# Nanobody mutations at the surface of a KaiB domain

The target is a KaiB domain-containing protein from a Planctomycetota bacterium. The site spans several strands, with neighbouring helices and a loop.

Target sequence: MEGIKYMKYVLKLYISGESERAKTAKEEAHALSNYYYNGGYEIELEIVDVLKNKDAIKNDAVFILPTLERVFPLPRRRVVGQFSDVQKVFSYLCIA

Starting nanobody sequence: QVQLVESGGGLVQAGDSLRLACAASGITFSRYAMGWFRQAPGKEREYIARISSSGISTYYADSVKGRYTISRDNAKNTAYLQMNSLKPEDTANYYCAATPNTDIDYDTDDYDYWGQGTQVTVSS

Predicted starting complex, target first:
Amino acid sequence: MEGIKYMKYVLKLYISGESERAKTAKEEAHALSNYYYNGGYEIELEIVDVLKNKDAIKNDAVFILPTLERVFPLPRRRVVGQFSDVQKVFSYLCIA
Amino acid sequence: QVQLVESGGGLVQAGDSLRLACAASGITFSRYAMGWFRQAPGKEREYIARISSSGISTYYADSVKGRYTISRDNAKNTAYLQMNSLKPEDTANYYCAATPNTDIDYDTDDYDYWGQGTQVTVSS
């Protein structure tokens, strides 16, 4: 009976530096990652600053920042720009 | 208290492989990203690799990409560094480190906990 599976999602937020947009995007991503923490799944968030990780743009083909990407489960899905509307973001990323 | 204990270091020949382990206690291991760093005598501590708390995402410094593999076993509270095709330039004291931070950063100041190190010496 204890076999009810939590669904695990891995999100990466890609930002550039310390702009106000980058700071707001980090706040929004943290809020998203905590929205269902006590629900039935878990979100692992990683924040990738492309100024500190220049290969991130080449390897992941990310051209517009900020971008929030669900990297797990596959396939990858992305939302660009802003992430304040949890229901829309979760719909676009196919979370819950 | 929190302890990170590295093991698996030693003296090997160029071209050999070694596997380092980092056993963690005193933290909820699955909530921490793990990193490996190295320091040769007289040099600054150098970032090597990082693995996310779930183990799904991995990151490598260019100097070791393709030769080293970071992994973890959260059930055993242990992180690993598989080092292949070792070169004399890889000779260093190797440290594991742990951070709860979600920002991917290679600065030593962003890691909360550090091991004491395990020596790897690669002879030619």

The target offers acidic E44 and E46, an accessible backbone at I47, hydrophobic V10, V48 and F72, and basic K26 and K52. Numbering is sequential along each chain rather than by an antibody scheme, and all mutations are in the binder. All structures and outcomes are computed, not measured, with each effect drawn from a comparison of predicted interfaces. The reference is the best design so far, initially the starting nanobody.

1. Does I56V make the nanobody bind better? No, predicted binding stays about the same. Both side chains at this CDR2 position rest against target V10 and F72, suggesting that isoleucine's extra carbon is dispensable. Binder S54 loses its contact with target K8, and the reference is unchanged.

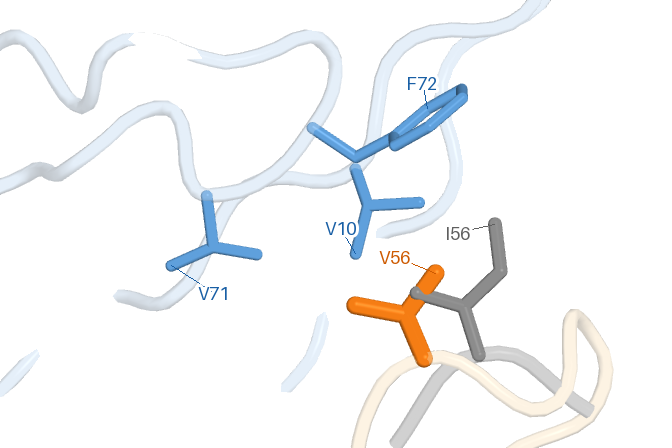
I56V is shown with the old side chain in gray, the new one in orange, and target V10, V71 and F72 in blue. These views use one predicted model apiece and draw its polar contacts as dashes; some don't hold up in repeat predictions, and the text doesn't count them.

2. Would I56S, S57R, Y59R and I104R together help or hurt? They hurt predicted binding, leaving no reliable pose. In the reference, binder I56 covers target V10 and F72, binder Y59 hydrogen-bonds to target K12 and E46, and binder I104 lies against target E46 and V48. Polar and charged replacements may spoil that fit.

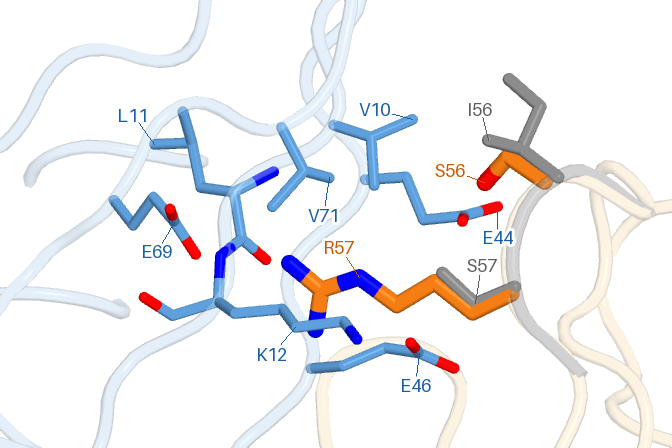
I56S and S57R are overlaid on the reference pose near target V10, K12 and E46.

3. Say we introduce S52R, S57Q and I104L: gain, loss or no real change? A loss is predicted, and the binder's placement becomes uncertain. Arginine may be too long to reproduce binder S52's hydrogen bond to target E44, while leucine may fit target E46 and V48 differently from isoleucine. These effects cannot be separated.

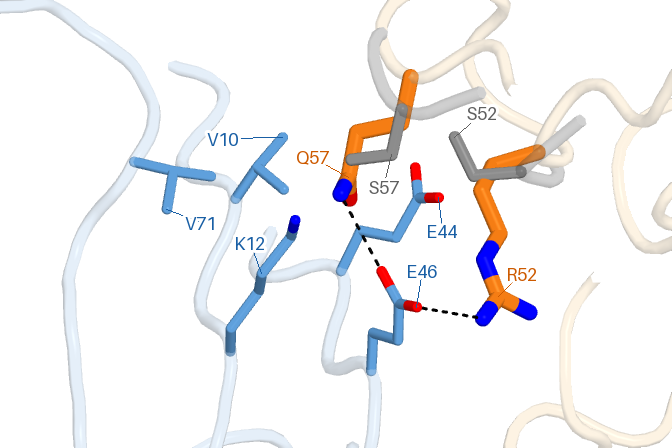
S52R and S57Q appear with target K12, E44 and E46.

4. Should we expect S53R, D103E and Y106R to leave binding intact or change it? They change predicted binding for the better. Binder R53 gives up serine's hydrogen bond to target E44. In CDR3, E103 keeps the salt bridge to target K26 and packing with target I47, though it approaches the target's acidic E18 and D49. Binder R106 trades tyrosine's contacts with target N53 for a salt bridge to target D55, one possible source of the gain. All three mutations enter the reference.

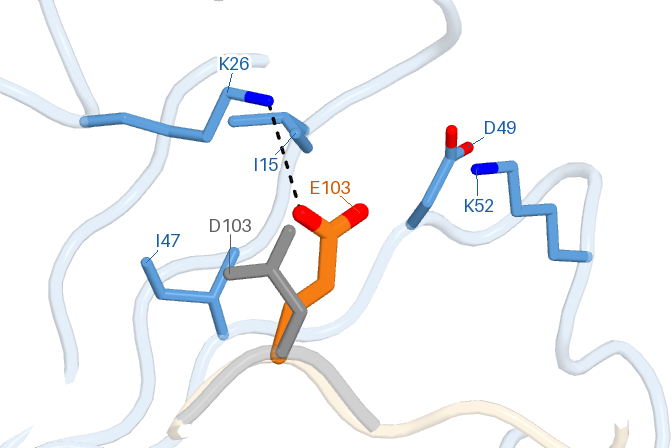
D103E appears with target K26, I47 and D49.

5. After Y32S, S52T, E103T and D112E, does binding go down? Yes, it is predicted to fall sharply, with no dependable pose. Binder Y32 and D112 have no steady target contacts. Likelier causes are losing the charge that pairs with target K26, or crowding binder position 52 against target E44 and E46.

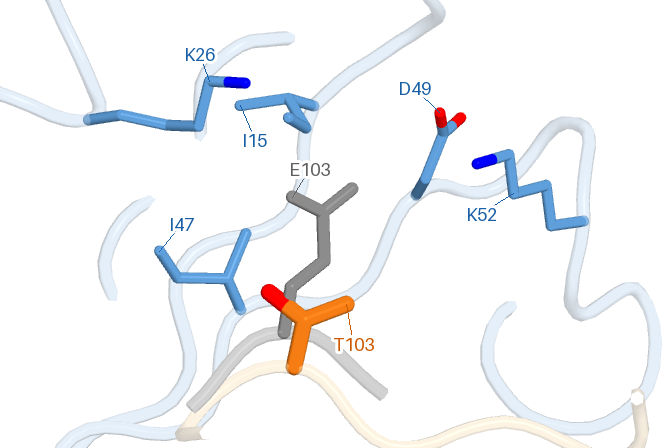
E103T appears with target K26, I47 and K52.

6. Do S52Y, S57W, Y59N and E103Y improve binding? No, modelled binding is far worse, and no arrangement is convincing. Two small CDR2 serines near target E46 become bulky aromatics, which may not fit. The variant also removes the binder tyrosine touching target K12 and the acid paired with target K26.

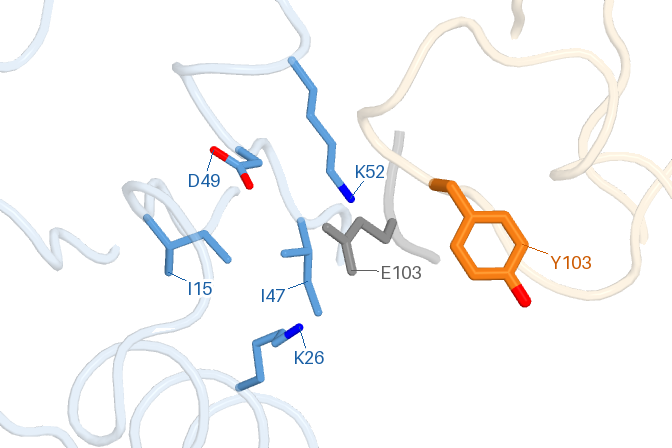
E103Y is overlaid on the reference pose near target K26 and I47.

7. Would S57G, E103Q and R106K help or hurt? They hurt badly in the prediction, and the pose is unresolved. Glutamine keeps roughly the shape of binder E103 but cannot form its salt bridge to target K26. That suggests charge matters, although glycine may also loosen CDR2, and lysine may not reproduce arginine's pairing with target D55.

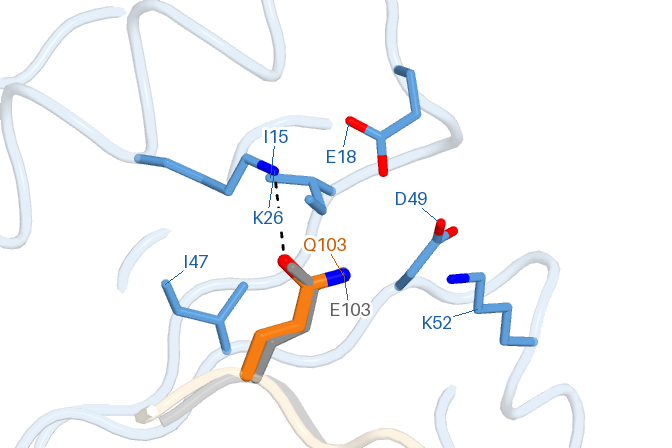
E103Q appears with target E18, K26 and D49.

8. Say we introduce S54V: gain, loss or no real change? A large loss is predicted, with no trustworthy placement. Binder S54, in CDR2, hydrogen-bonds to target E44 through both backbone and side chain. Valine removes the hydroxyl and adds nonpolar bulk beside a carboxylate, which probably explains why this mutation alone costs so much.

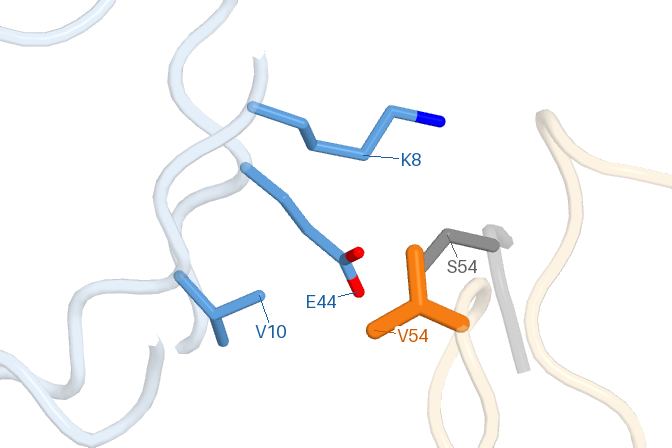
S54V appears with target K8, V10 and E44.

9. Should we expect S52R, R53N, Y59S and D105E to leave binding intact or change it? They make computed binding much worse, and the pose is uncertain. Binder R53 and D105 only graze the target in the reference. Suspicion therefore falls on losing binder S52, which contacts target E44 and E46, and binder Y59, which contacts target K12.

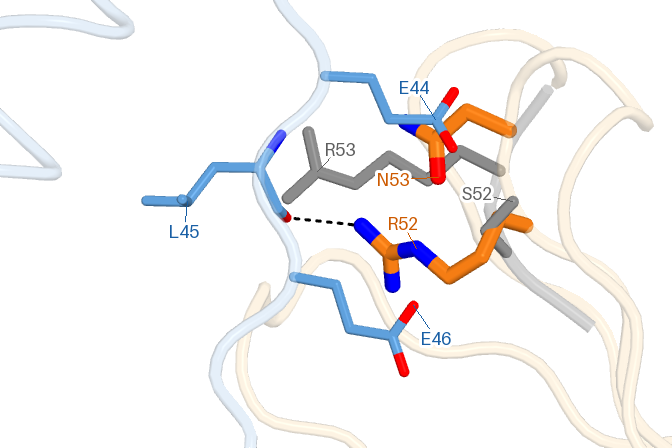
S52R and R53N appear with target E44, L45 and E46.

10. After I104V, does binding go down? No, predicted binding goes up, and the mutation joins the reference. The smaller CDR3 residue still packs against target E46 and keeps its backbone hydrogen bond to target I47, but loses both packing and a hydrogen bond with target N53. These contacts do not explain the gain.

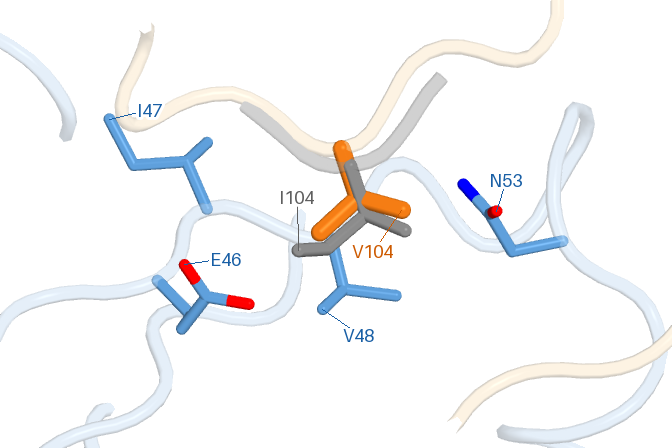
I104V appears with target E46, I47, V48 and N53.

11. Do I56S, T102G, E103T and V104I improve binding? No, predicted binding drops steeply, without a credible pose. The variant removes binder side chains that meet target V10, F72, H30 and K26, and reverses the favourable valine substitution. Glycine may also loosen the CDR3 stretch whose backbone pairs with target I47.

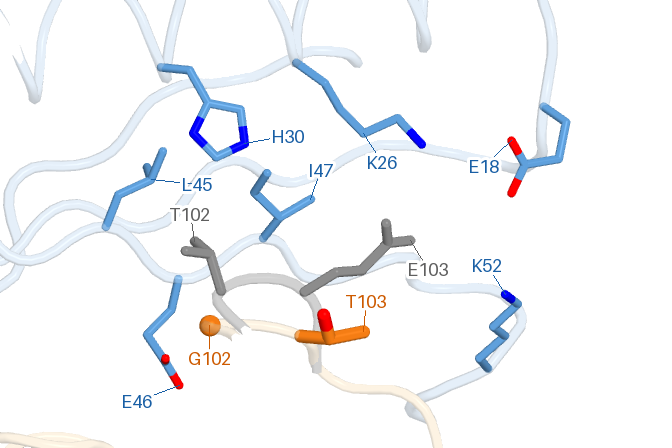
E103T and T102G are overlaid on the reference pose near target K26, H30 and I47.

12. Would S57K, Y59L and E103K help or hurt? They are predicted to hurt greatly, leaving the binder's position unclear. Lysine at binder position 103 would face target K26 with a like charge, plausibly turning attraction into repulsion. Leucine also cannot supply binder Y59's hydrogen bond, now made to target E46.

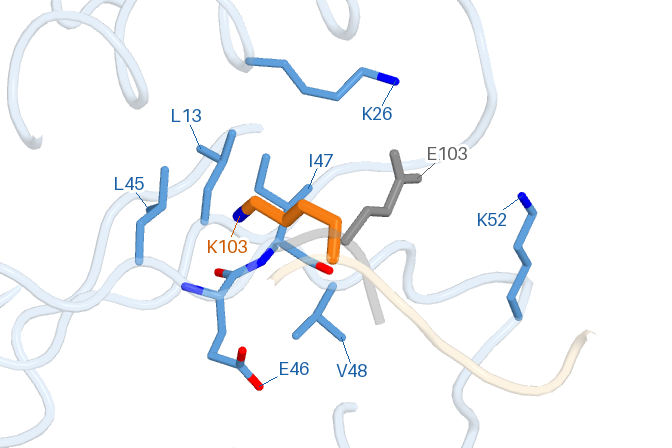
E103K is overlaid on the reference pose near target K26, I47 and K52.

13. Say we introduce S54I, V104L and R106Q: gain, loss or no real change? The modelled loss is large, and no reliable complex emerges. Like S54V, S54I removes a hydroxyl bonded to target E44, which may be explanation enough. Leucine could also disturb packing against target E46, whereas binder R106 now only brushes target K52 and N53.

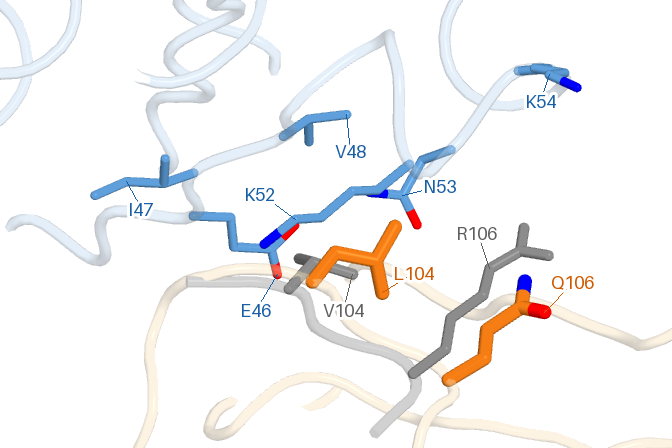
V104L and R106Q appear with target E46, V48, K52 and N53.

14. Should we expect I56V, S57N, P100G and N101S to leave binding intact or change it? They improve predicted binding, and all four are carried forward. Binder N57 hydrogen-bonds to target E46, which serine scarcely reaches, while binder V56 keeps the contacts with target V10 and F72. CDR3 positions 100 and 101 make no steady target contact before or after. Elsewhere, binder V104 gains packing with target V48, and binder E103 no longer sits close to target E18. The new hydrogen bond and an adjusted loop may both contribute.

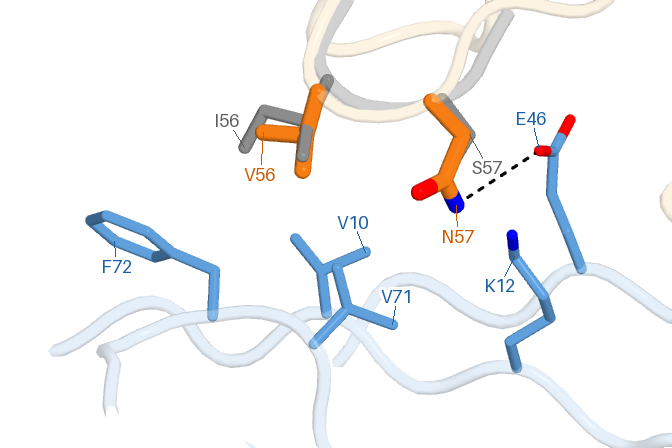
I56V and S57N appear with target V10, E46 and F72.

15. After S52K, R53H, N57Y and E103I, does binding go down? Yes, the predicted fall is severe, with no settled pose. The variant replaces the binder side chains that hydrogen-bond to target E44 and E46 from positions 52 and 57, along with the salt-bridge partner of target K26. Disrupting several polar contacts at once is a plausible cause.

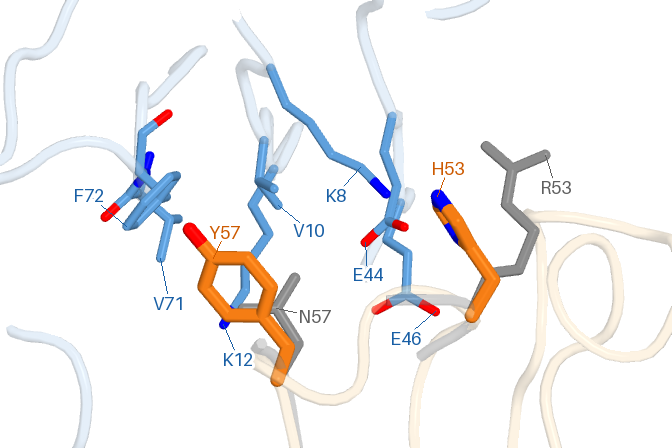
N57Y and R53H are overlaid on the reference pose near target V10, E44 and E46.

16. Does Y59W make the nanobody bind better? No, predicted binding is far worse. This CDR2 tyrosine hydrogen-bonds to target E46 and rests against target V48. Tryptophan loses both contacts and hydrogen-bonds to target D55 instead, apparently a poor exchange. A larger aromatic ring does not seem to replace tyrosine's shape and hydroxyl.

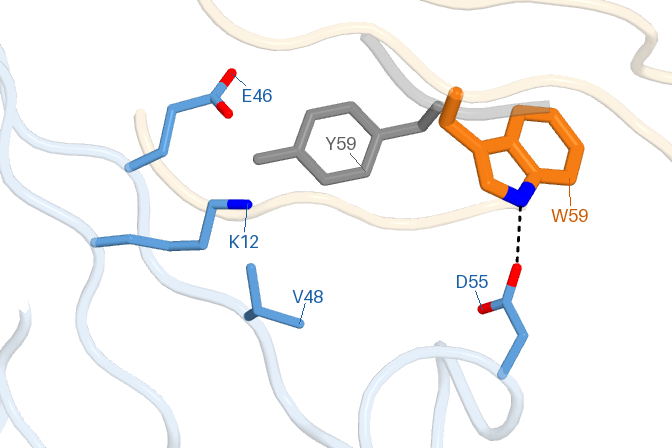
Y59W appears with target K12, E46, V48 and D55.

17. Would R53Y, Y59W and T102R help or hurt? They hurt modelled binding greatly, and placement is unreliable. Y59W is already costly alone. Arginine may also crowd the spot where binder T102 meets target H30, and tyrosine may alter binder position 53's packing with target E44, but neither effect is isolated.

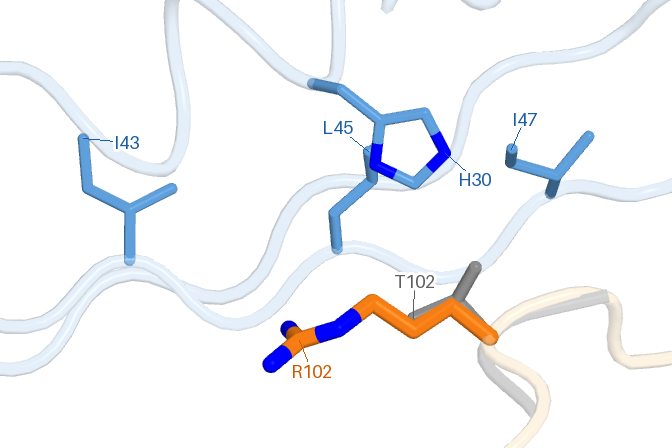
T102R appears with target H30, L45 and I47.

The best design overall is variant 14, which carries S53R, I56V, S57N, P100G, N101S, D103E, I104V and Y106R. Its predicted binding is far better than the starting nanobody's, and its interface is modelled with moderate confidence.

Final nanobody sequence: QVQLVESGGGLVQAGDSLRLACAASGITFSRYAMGWFRQAPGKEREYIARISRSGVNTYYADSVKGRYTISRDNAKNTAYLQMNSLKPEDTANYYCAATGSTEVDRDTDDYDYWGQGTQVTVSS

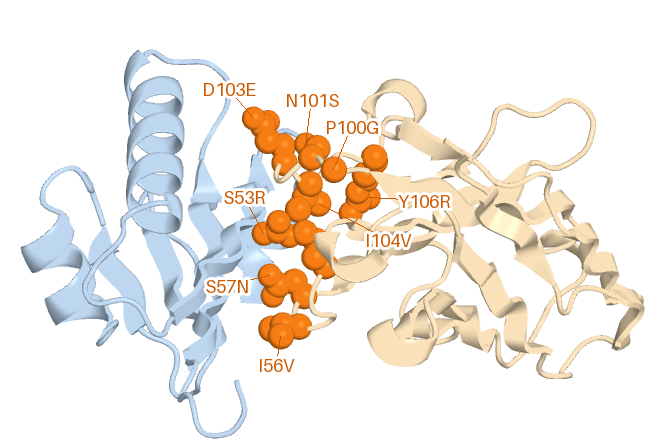
The final complex shows the target in pale blue, the binder in pale orange, and side chains that differ from the start as orange spheres.

In CDR2, the predictions favour hydrogen-bond donors facing the target's two glutamates. Binder S52 and S54 serve target E44, while binder N57 and Y59 serve target E46, alongside a salt bridge from binder R50. Valine or isoleucine at binder position 56 covers target V10 and F72.

In CDR3, they favour T102 and V104 pairing their backbones with target I47, with valine preferred to isoleucine at 104. An acid at binder position 103 meets target K26, and binder D105 meets target K52. The salt bridge from binder R106 does not persist in the final design.

The clearest things to avoid are a hydrophobic residue at binder position 54 and tryptophan at 59, each supported by a single mutation. The predictions also disfavour variants that enlarge binder S52 or remove the negative charge at 103, though those changes occur only alongside others.